# Fitting a nanobody to a YqcC-like protein

A surface that mixes aromatic rings, exposed backbone and acidic side chains poses a chemical problem: a binder must cover the nonpolar groups without depriving the polar ones of partners. The target here, a YqcC-like domain-containing protein from Orbaceae, presents such a surface to a series of nanobody variants.

Target sequence: MNNFNQQFSQLLNDIEQEMQRIGLWQVVPPKPDAFLSEQPFAIDTMHSYQWLQWIFLPRMRAIIDANGDIPRNFSLHPYFEECLKEDMQVIIFLQLIKKLDELVKA

Starting nanobody: EVQVVESGGGLVQPGGSLRLSCAASGFGSRFRHVLIGWYRQAPGNQHERVAIIDPFGITKYPDSVKGRFTISRDNAKNTGYLQMNSLKSEDTAVYYCATFLPGQSWVLERYWGQGTQVTVSS

The predicted pose of the binder on its target:
């Protein structure tokens, strides 16, 4: 695993741990129909943190496990900030999302 | 081309009410996936978000306006609303509607209106 993939994978783990700490990590998945969304962030069927847990993290980890190329042209932080910014317990979570964006911007 | 236009501002006495409208065009049927936010800026101050509503209808407000302001949306009319009650002189500001739509590669597209003046004065 190259240095970028190692840093990316560590950030995903840090994000999961922080979501667990602040109570955003769910045990029960969304209904199956929610995964059929064709919209960015599954915005019509999932909350922002659900999309992260149930779609984004598994997809990125699958790419890393297959030695594939992580997409380098995305930006997540603005969406999560707008969705969550009045919640004081998400400050660290949002900082981790920002670090993820910074890592992929070369 | 997406456009966002605010209306409903004006002069009102303390304790009064105003209803702001945010008319959006250019989204088509995707308007139901847009987040709608209301922001304000008084002279010499930073922008402050005073309300946001997501596609599920979930709303959030800062403590400064909670209980007095209500954001709502009418997806059939591509319009958002801000009902402002019990207005105070410190609510005087230019009010802006902003719309946010995630696009390709999850990049958030942001569209701002030009603003509408709200003045609360005796």
């Amino acid at each position: 695993m190259n240095n970028f993939n190692q840093q990316f994978s560590q950030l995903l783990n840090d994000i999961e741990q922080e979501m667990q700490r602040i109570g955003l990590w769910q045990v029960v998945p969304p209904k199956p129909d929610a995964f059929l969304s064709e919209q960015p962030f599954a915005i019509d069927t999932m909350h922002s943190y659900q999309w992260l847990q149930w779609i984004f993290l598994p997809r990125m980890r699958a790419i890393i496990d297959a030695n594939g190329d992580i997409p380098r042209n995305f930006s997540l932080h603005p969406y999560f900030e707008e969705c969550l910014k009045e919640d004081m317990q998400v400050i660290i979570f949002l900082q981790l999302i920002k670090k993820l964006d910074e890592l992929v911007k070369a | 081309e997406v456009q966002v236009v605010e209306s409903g501002g004006g002069l009102v006495q303390p304790g009064g009410s105003l209803r702001l409208s945010c008319a959006a065009s250019g989204f088509g049927s995707r308007f139901r996936h847009v987040l709608i936010g209301w922001y304000r800026q008084a002279p010499g101050n930073q922008h402050e978000r005073v309300a946001i509503i997501d596609p599920f209808g979930i709303t959030k407000y800062p403590d400064s306006v909670k209980g007095r302001f209500t954001i709502s949306r009418d997806n059939a009319k591509n319009t958002g609303y801000l009902q402002m009650n019990s207005l105070k002189s410190e609510d005087t500001a230019v009010y802006y509607c902003a719309t946010f739509l995630p696009g390709q590669s999850w990049v958030l597209e942001r569209y701002w209106g030009q603003g509408t003046q709200v003045t609360v004065s005796s």

Every structure and effect reported here comes from computational prediction rather than measurement. Each step makes one mutation in the running best, the top-ranked design so far. Numbering is sequential along each chain and follows no antibody scheme; CDR1, CDR2 and CDR3 are the nanobody's binding loops.

## Step 1: P102V

Pro102 in CDR3 rests against target Pro40, Phe41, Ile43 and Tyr79. Compared with the starting design, P102V is predicted to be far worse. The variant cannot be placed reliably on the target, so there are no contacts to explain the loss.

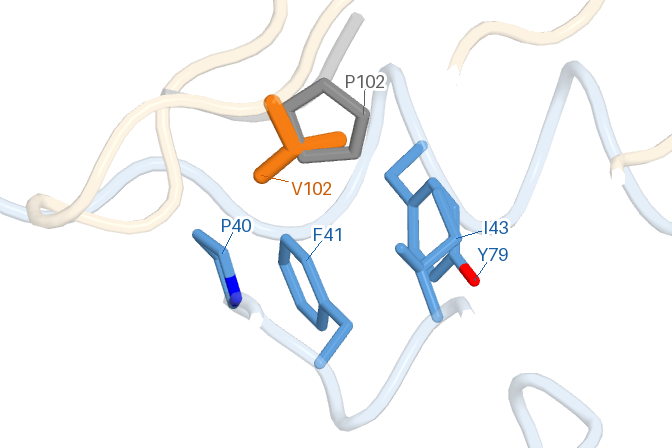
P102V beside target Pro40, Phe41, Ile43 and Tyr79, with the old side chain gray, the new one orange and the target's residues blue. Here and below, any dashes link polar atoms that lie close in one sampled model; the text goes by what most predictions agree on, which may be fewer bonds.

## Step 2: F56Y

The binder's Phe56, in CDR2, lies along the target loop from Asp44 to His47. The change modeled here is F56Y, and it appears to impair binding. Tyrosine keeps only the contacts with Thr45 and His47, suggesting that the added hydroxyl prevents the ring from settling fully against the loop.

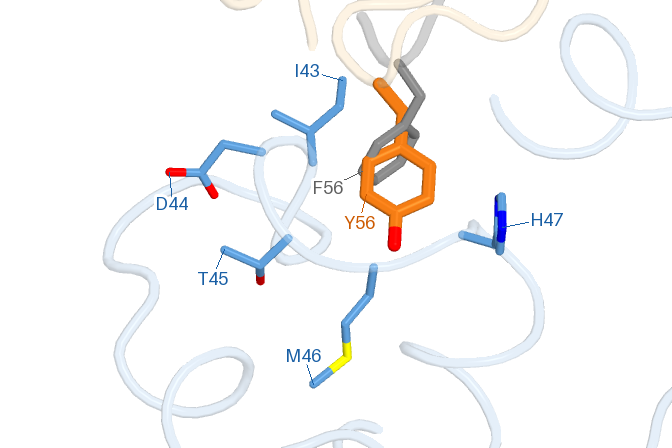
F56Y beside the target loop from Ile43 to His47.

## Step 3: W106G

Trp106 in CDR3 sits among target Pro40, Phe41, Trp51, Phe56, Phe74 and Leu76. The binder with W106G is expected to bind less avidly than the running best. Glycine only grazes target Phe41 and Ser75, and binder Leu108 loses target Tyr79. A new salt bridge from binder Arg110 to target Glu82 apparently cannot make up for vacating this aromatic pocket.

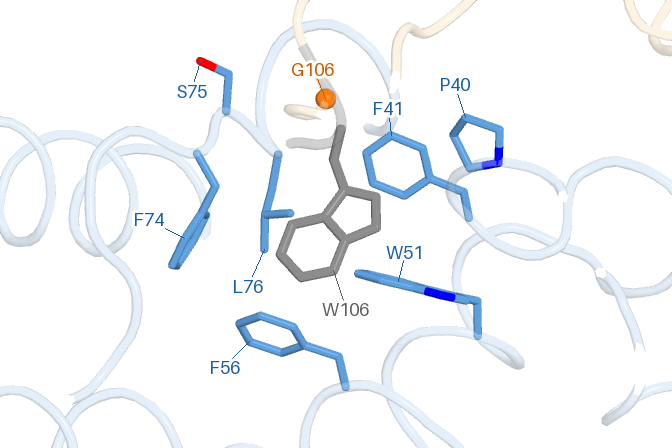
W106G with target Pro40, Phe41, Trp51, Phe56 and Phe74 to Leu76.

## Step 4: L108I

Leu108 in CDR3 covers Pro78 and Tyr79 on a target helix. In the computed complex, the L108I variant binds less favorably than the running best. Isoleucine touches both residues, and binder Arg110 gains a salt bridge to target Glu82, so the contacts do not explain the decline. Branching nearer the backbone may fit less well.

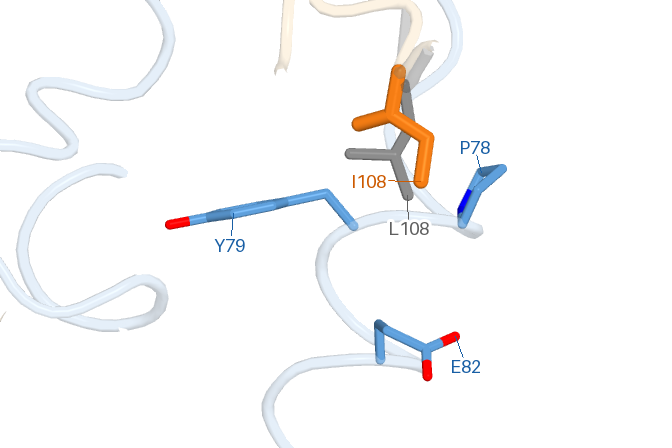
L108I beside target Pro78, Tyr79 and Glu82.

## Step 5: G103T

Gly103 in CDR3 makes only glancing contact with target Pro40. Against the running best, G103T is predicted to be better, and it is carried forward.

Threonine itself only brushes target Pro40 and Phe41, but its neighbors' contacts change. Binder Gln104 now meets Pro40 and hydrogen-bonds to the backbone of target Glu38. Binder Trp106 trades target Pro40 and Leu76 for Met60, while binder Pro102 loses target Tyr79. The benefit is probably indirect, with the replacement of a flexible glycine favoring a different loop shape.

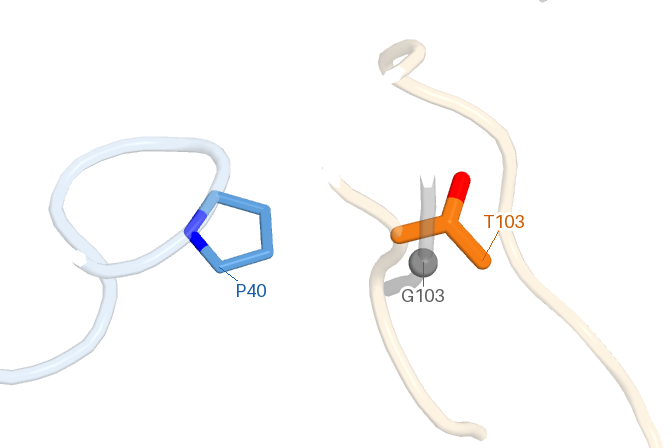
G103T beside target Pro40.

## Step 6: W106Y

Binder Trp106 now contacts target Phe41, Trp51, Phe56, Arg59, Met60 and Phe74, and shares a backbone hydrogen bond with Ser75. When W106Y is modeled, it appears to impair binding severely. Tyrosine keeps that bond and picks up target Pro40, but loses target Phe56, Arg59, Met60 and Phe74. A single ring seems too small to span the pocket.

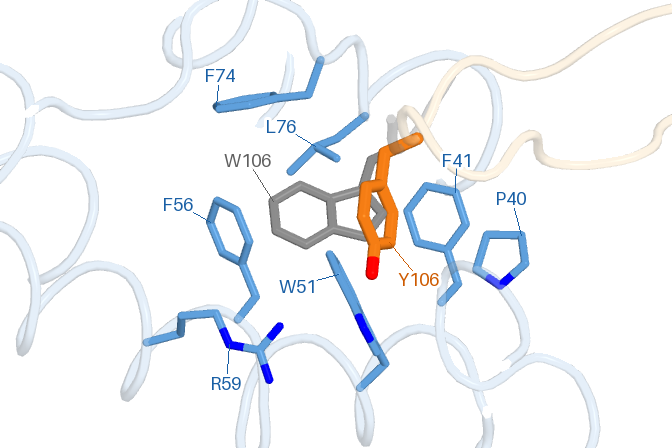
W106Y with target Pro40, Phe41, Trp51, Phe56, Arg59, Phe74 and Leu76.

## Step 7: H33L

His33 in CDR1 touches target Gln39 and Ile43, hydrogen-bonding to the former. With H33L, the binder is expected to bind about as avidly as the running best, which is retained. Leucine touches both residues without the hydrogen bond, so that bond may contribute little net stability.

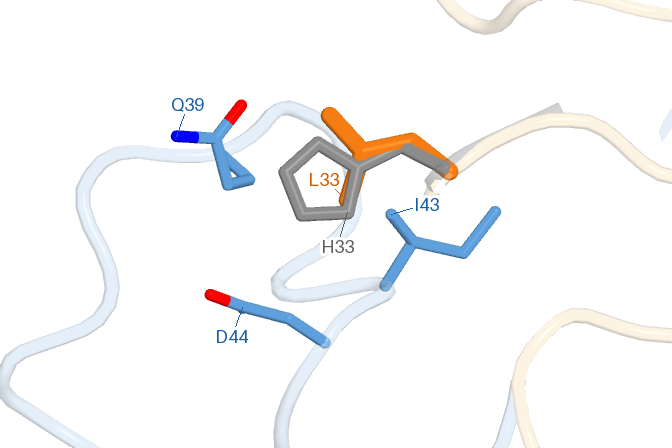
H33L beside target Gln39, Ile43 and Asp44.

## Step 8: L108H

Binder Leu108 still lies against target Pro78 and Tyr79. In the modeled complex, the L108H variant binds far less favorably than the running best. Histidine loses Tyr79, and although binder Phe100 and Pro102 pick it up, Pro102 leaves target Pro40 and binder Gln104 loses its bond to target Glu38. Taken with L108I, this suggests that both leucine's shape and its nonpolar character matter.

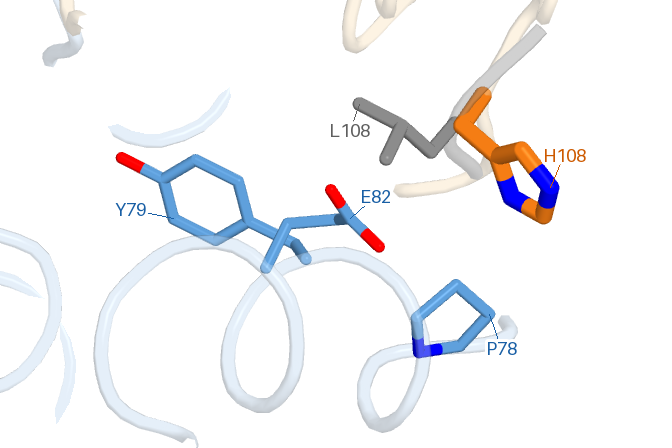
L108H beside target Pro78, Tyr79 and Glu82.

## Step 9: K60V

Lys60 in CDR2 donates a hydrogen bond to the backbone of target Cys83. Relative to the running best, the prediction for K60V is worse. Valine touches target Lys85 instead, and its lack of a side-chain donor for the end of this helix is the likely cost.

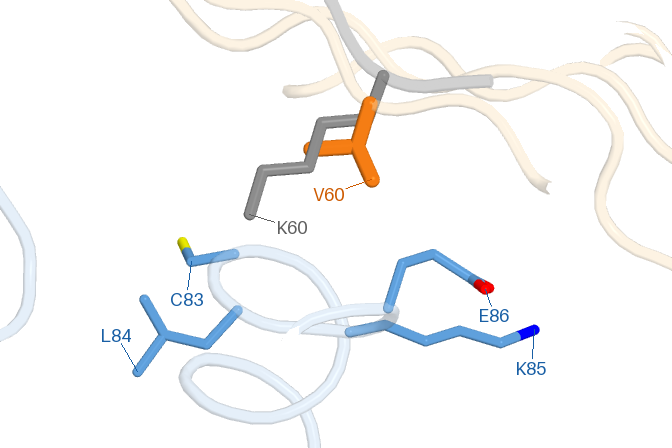
K60V beside target Cys83, Leu84, Lys85 and Glu86.

## Step 10: P55Q

Pro55 in CDR2 leans on target Ile43. The mutation modeled here is P55Q, and it appears to enhance binding, so it joins G103T in the running best. Glutamine preserves the contact and adds a hydrogen bond to the Ile43 backbone. The gain plausibly comes from satisfying a polar group in the loop, which proline's side chain cannot do.

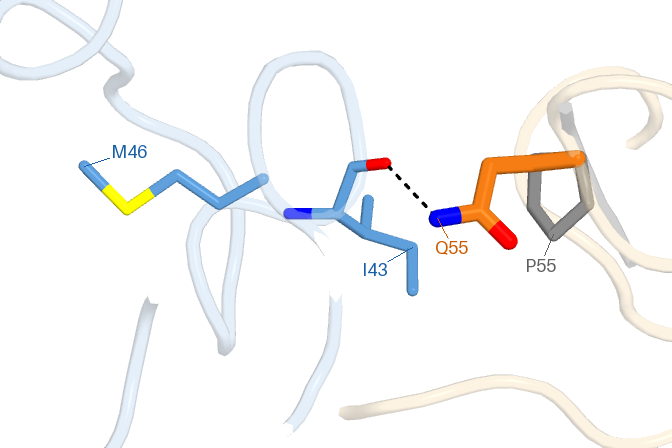
P55Q beside target Ile43 and Met46.

## Step 11: K60R

Binder Lys60 still bonds to the backbone of target Cys83. The K60R binder is predicted to bind about as avidly as the running best, and lysine stays. Arginine makes the same bond, supporting the inference that this position needs a long, perhaps positively charged, donor.

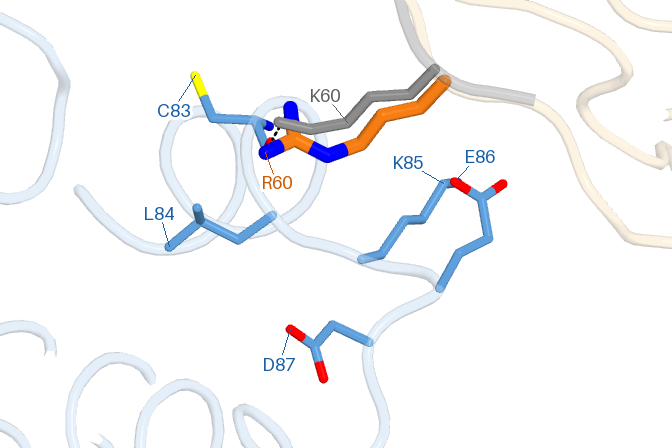
K60R beside the target segment from Cys83 to Asp87.

## Step 12: S105W

Ser105 in CDR3 now only skims target Asn73 and Phe74. In the computed complex, the S105W variant binds much less favorably than the running best. Tryptophan engages those residues no more closely, while binder Pro102 loses target Pro40 and binder Gln104 loses its bond to target Glu38. The added bulk probably disturbs the loop without burying useful surface.

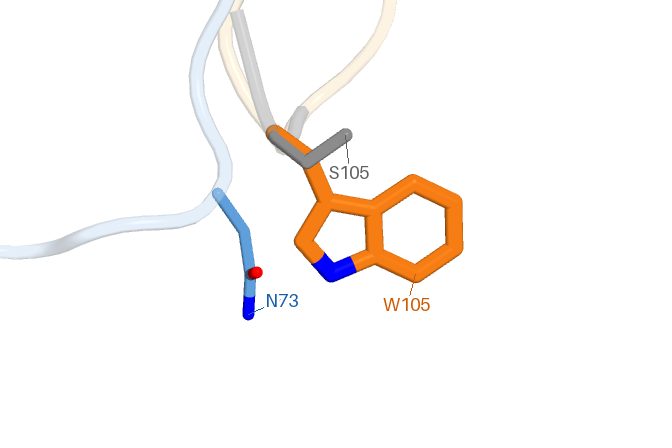
S105W beside target Asn73.

## Step 13: Q104P

Gln104 in CDR3 touches target Pro40 and bonds to the Glu38 backbone. Set against the running best, Q104P is predicted to be roughly equivalent and is not kept. The new proline retains Pro40 but forfeits the bond, and binder Pro102 loses its own Pro40 contact. Either these interactions are worth little or a stiffer loop compensates.

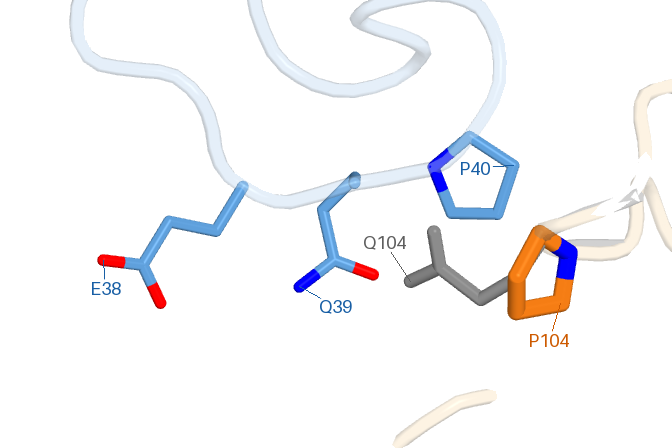
Q104P beside target Glu38, Gln39 and Pro40.

## Step 14: P102V

Binder Pro102 now contacts target Pro40, Phe41 and Ile43. Modeled in this background, P102V appears to enhance binding, and it is carried forward. Valine keeps those contacts and recovers target Tyr79, which probably accounts for the gain.

The same mutation ranks far worse in step 1, where G103T and P55Q are absent. The adjacent Thr103 is the likelier cause of the reversal, but no variant separates the two. A substitution's value can depend on the sequence around it.

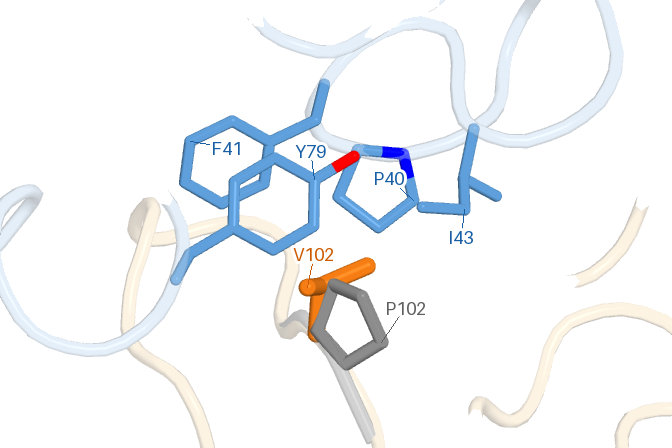
P102V beside target Pro40, Phe41, Ile43 and Tyr79.

## Step 15: F100R

Phe100 in CDR3 lies against target Glu82. The binder with F100R is expected to bind less avidly than the running best. Arginine keeps the contact and even adds a salt bridge. Because Glu82 already has polar partners in binder Tyr39, Arg49 and Arg110, another charge may not repay the cost of shedding its water.

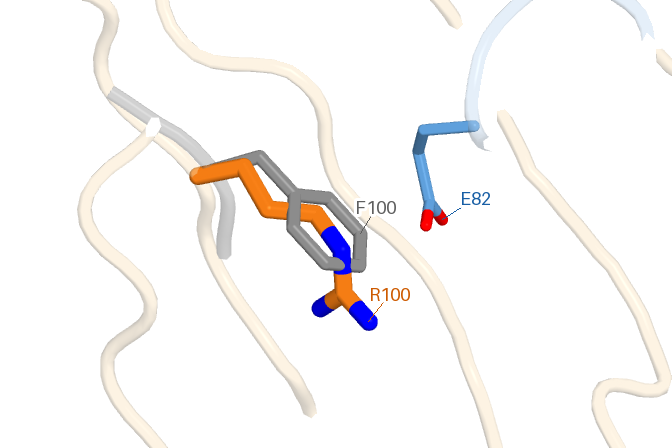
F100R beside target Glu82.

## Step 16: F56Q

Binder Phe56 still covers target Asp44, Thr45, Met46 and His47. In the predicted complex, the F56Q variant binds less favorably than the running best. Glutamine retains only a faint contact with Met46. Together with F56Y, this suggests that the loop prefers a flat, wholly nonpolar side chain.

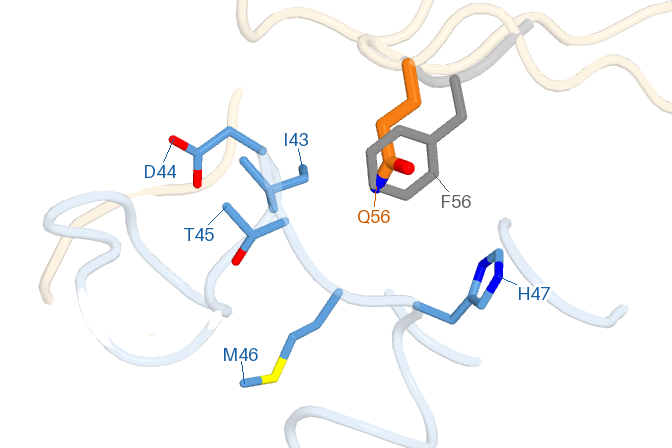
F56Q beside the target loop from Ile43 to His47.

## Step 17: H33Q

Binder His33 now touches target Gln39, Ile43 and Asp44, still hydrogen-bonding to Gln39. The prediction for H33Q is about level with the running best, so histidine stays. Glutamine keeps all but the Asp44 contact. All three residues tried here touch Gln39 and Ile43, which may be all the position requires.

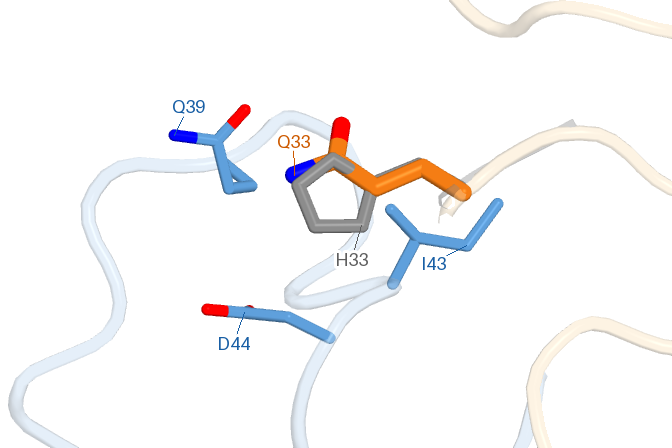
H33Q beside target Gln39, Ile43 and Asp44.

## Step 18: V107T

Val107 in CDR3 rests on target Phe74. When V107T is modeled, it appears to leave binding essentially unaffected, and it is not adopted. Threonine has nearly the same shape and makes the same contact, so polarity seems to matter little here.

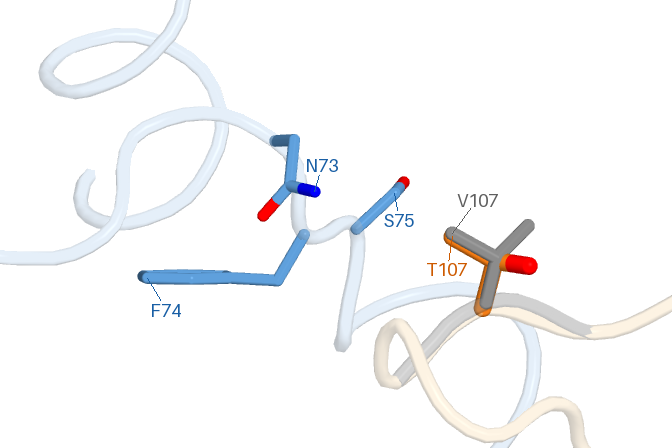
V107T beside target Asn73, Phe74 and Ser75.

## Step 19: R110F

Arg110 in CDR3 forms a salt bridge with target Glu82. With R110F, the binder is expected to bind less avidly than the running best. Phenylalanine meets target Pro78 instead, and binder His33 loses its bond to target Gln39. Since H33L gives up that bond without penalty, the missing charge pair is the likelier cause.

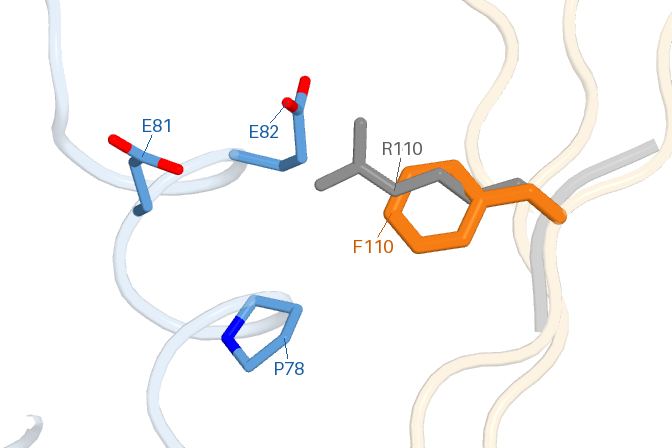
R110F beside target Pro78, Glu81 and Glu82.

## The design with P55Q, P102V and G103T

The best design overall combines these three mutations. It is predicted to bind far better than the start, and its interface is modeled with confidence.

Final nanobody: EVQVVESGGGLVQPGGSLRLSCAASGFGSRFRHVLIGWYRQAPGNQHERVAIIDQFGITKYPDSVKGRFTISRDNAKNTGYLQMNSLKSEDTAVYYCATFLVTQSWVLERYWGQGTQVTVSS

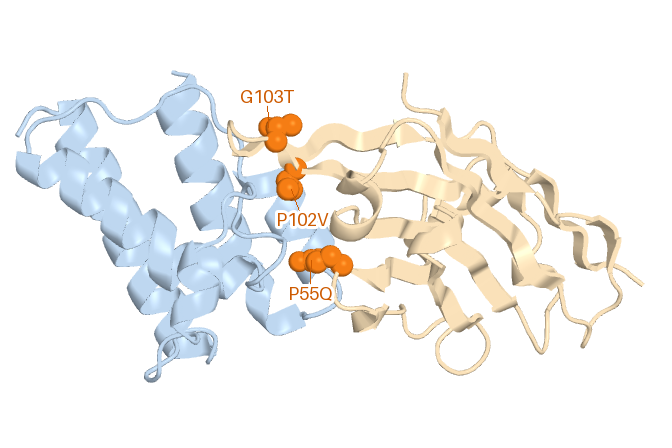
The whole final complex, with the target pale blue, the binder pale orange and the side chains introduced by P55Q, P102V and G103T as orange spheres.

## What this target wants from a binder

The predictions favor a closely fitted nonpolar core in CDR3. Tryptophan at 106 spans the target's aromatic pocket, and leucine at 108 covers target Pro78 and Tyr79. Threonine is preferred to glycine at 103, and valine at 102 is favored when Thr103 and Gln55 are present. In CDR2, phenylalanine at 56 best suits the target loop from Asp44 to His47.

Around this core, the predictions favor polar side chains with definite partners: glutamine at 55 for the backbone of target Ile43, lysine or arginine at 60 for that of Cys83, and arginine at 110 for Glu82. Framework Tyr39 and Arg49 also engage target Glu82, though neither is varied. Binder positions 33, 104 and 107 tolerate the substitutions tried.

The changes predicted to weaken binding, and so to be avoided, are a smaller residue at 106, isoleucine or histidine at 108, added polarity at 56, great bulk at 105, arginine in place of the ring at 100, and nonpolar replacements at 60 or 110.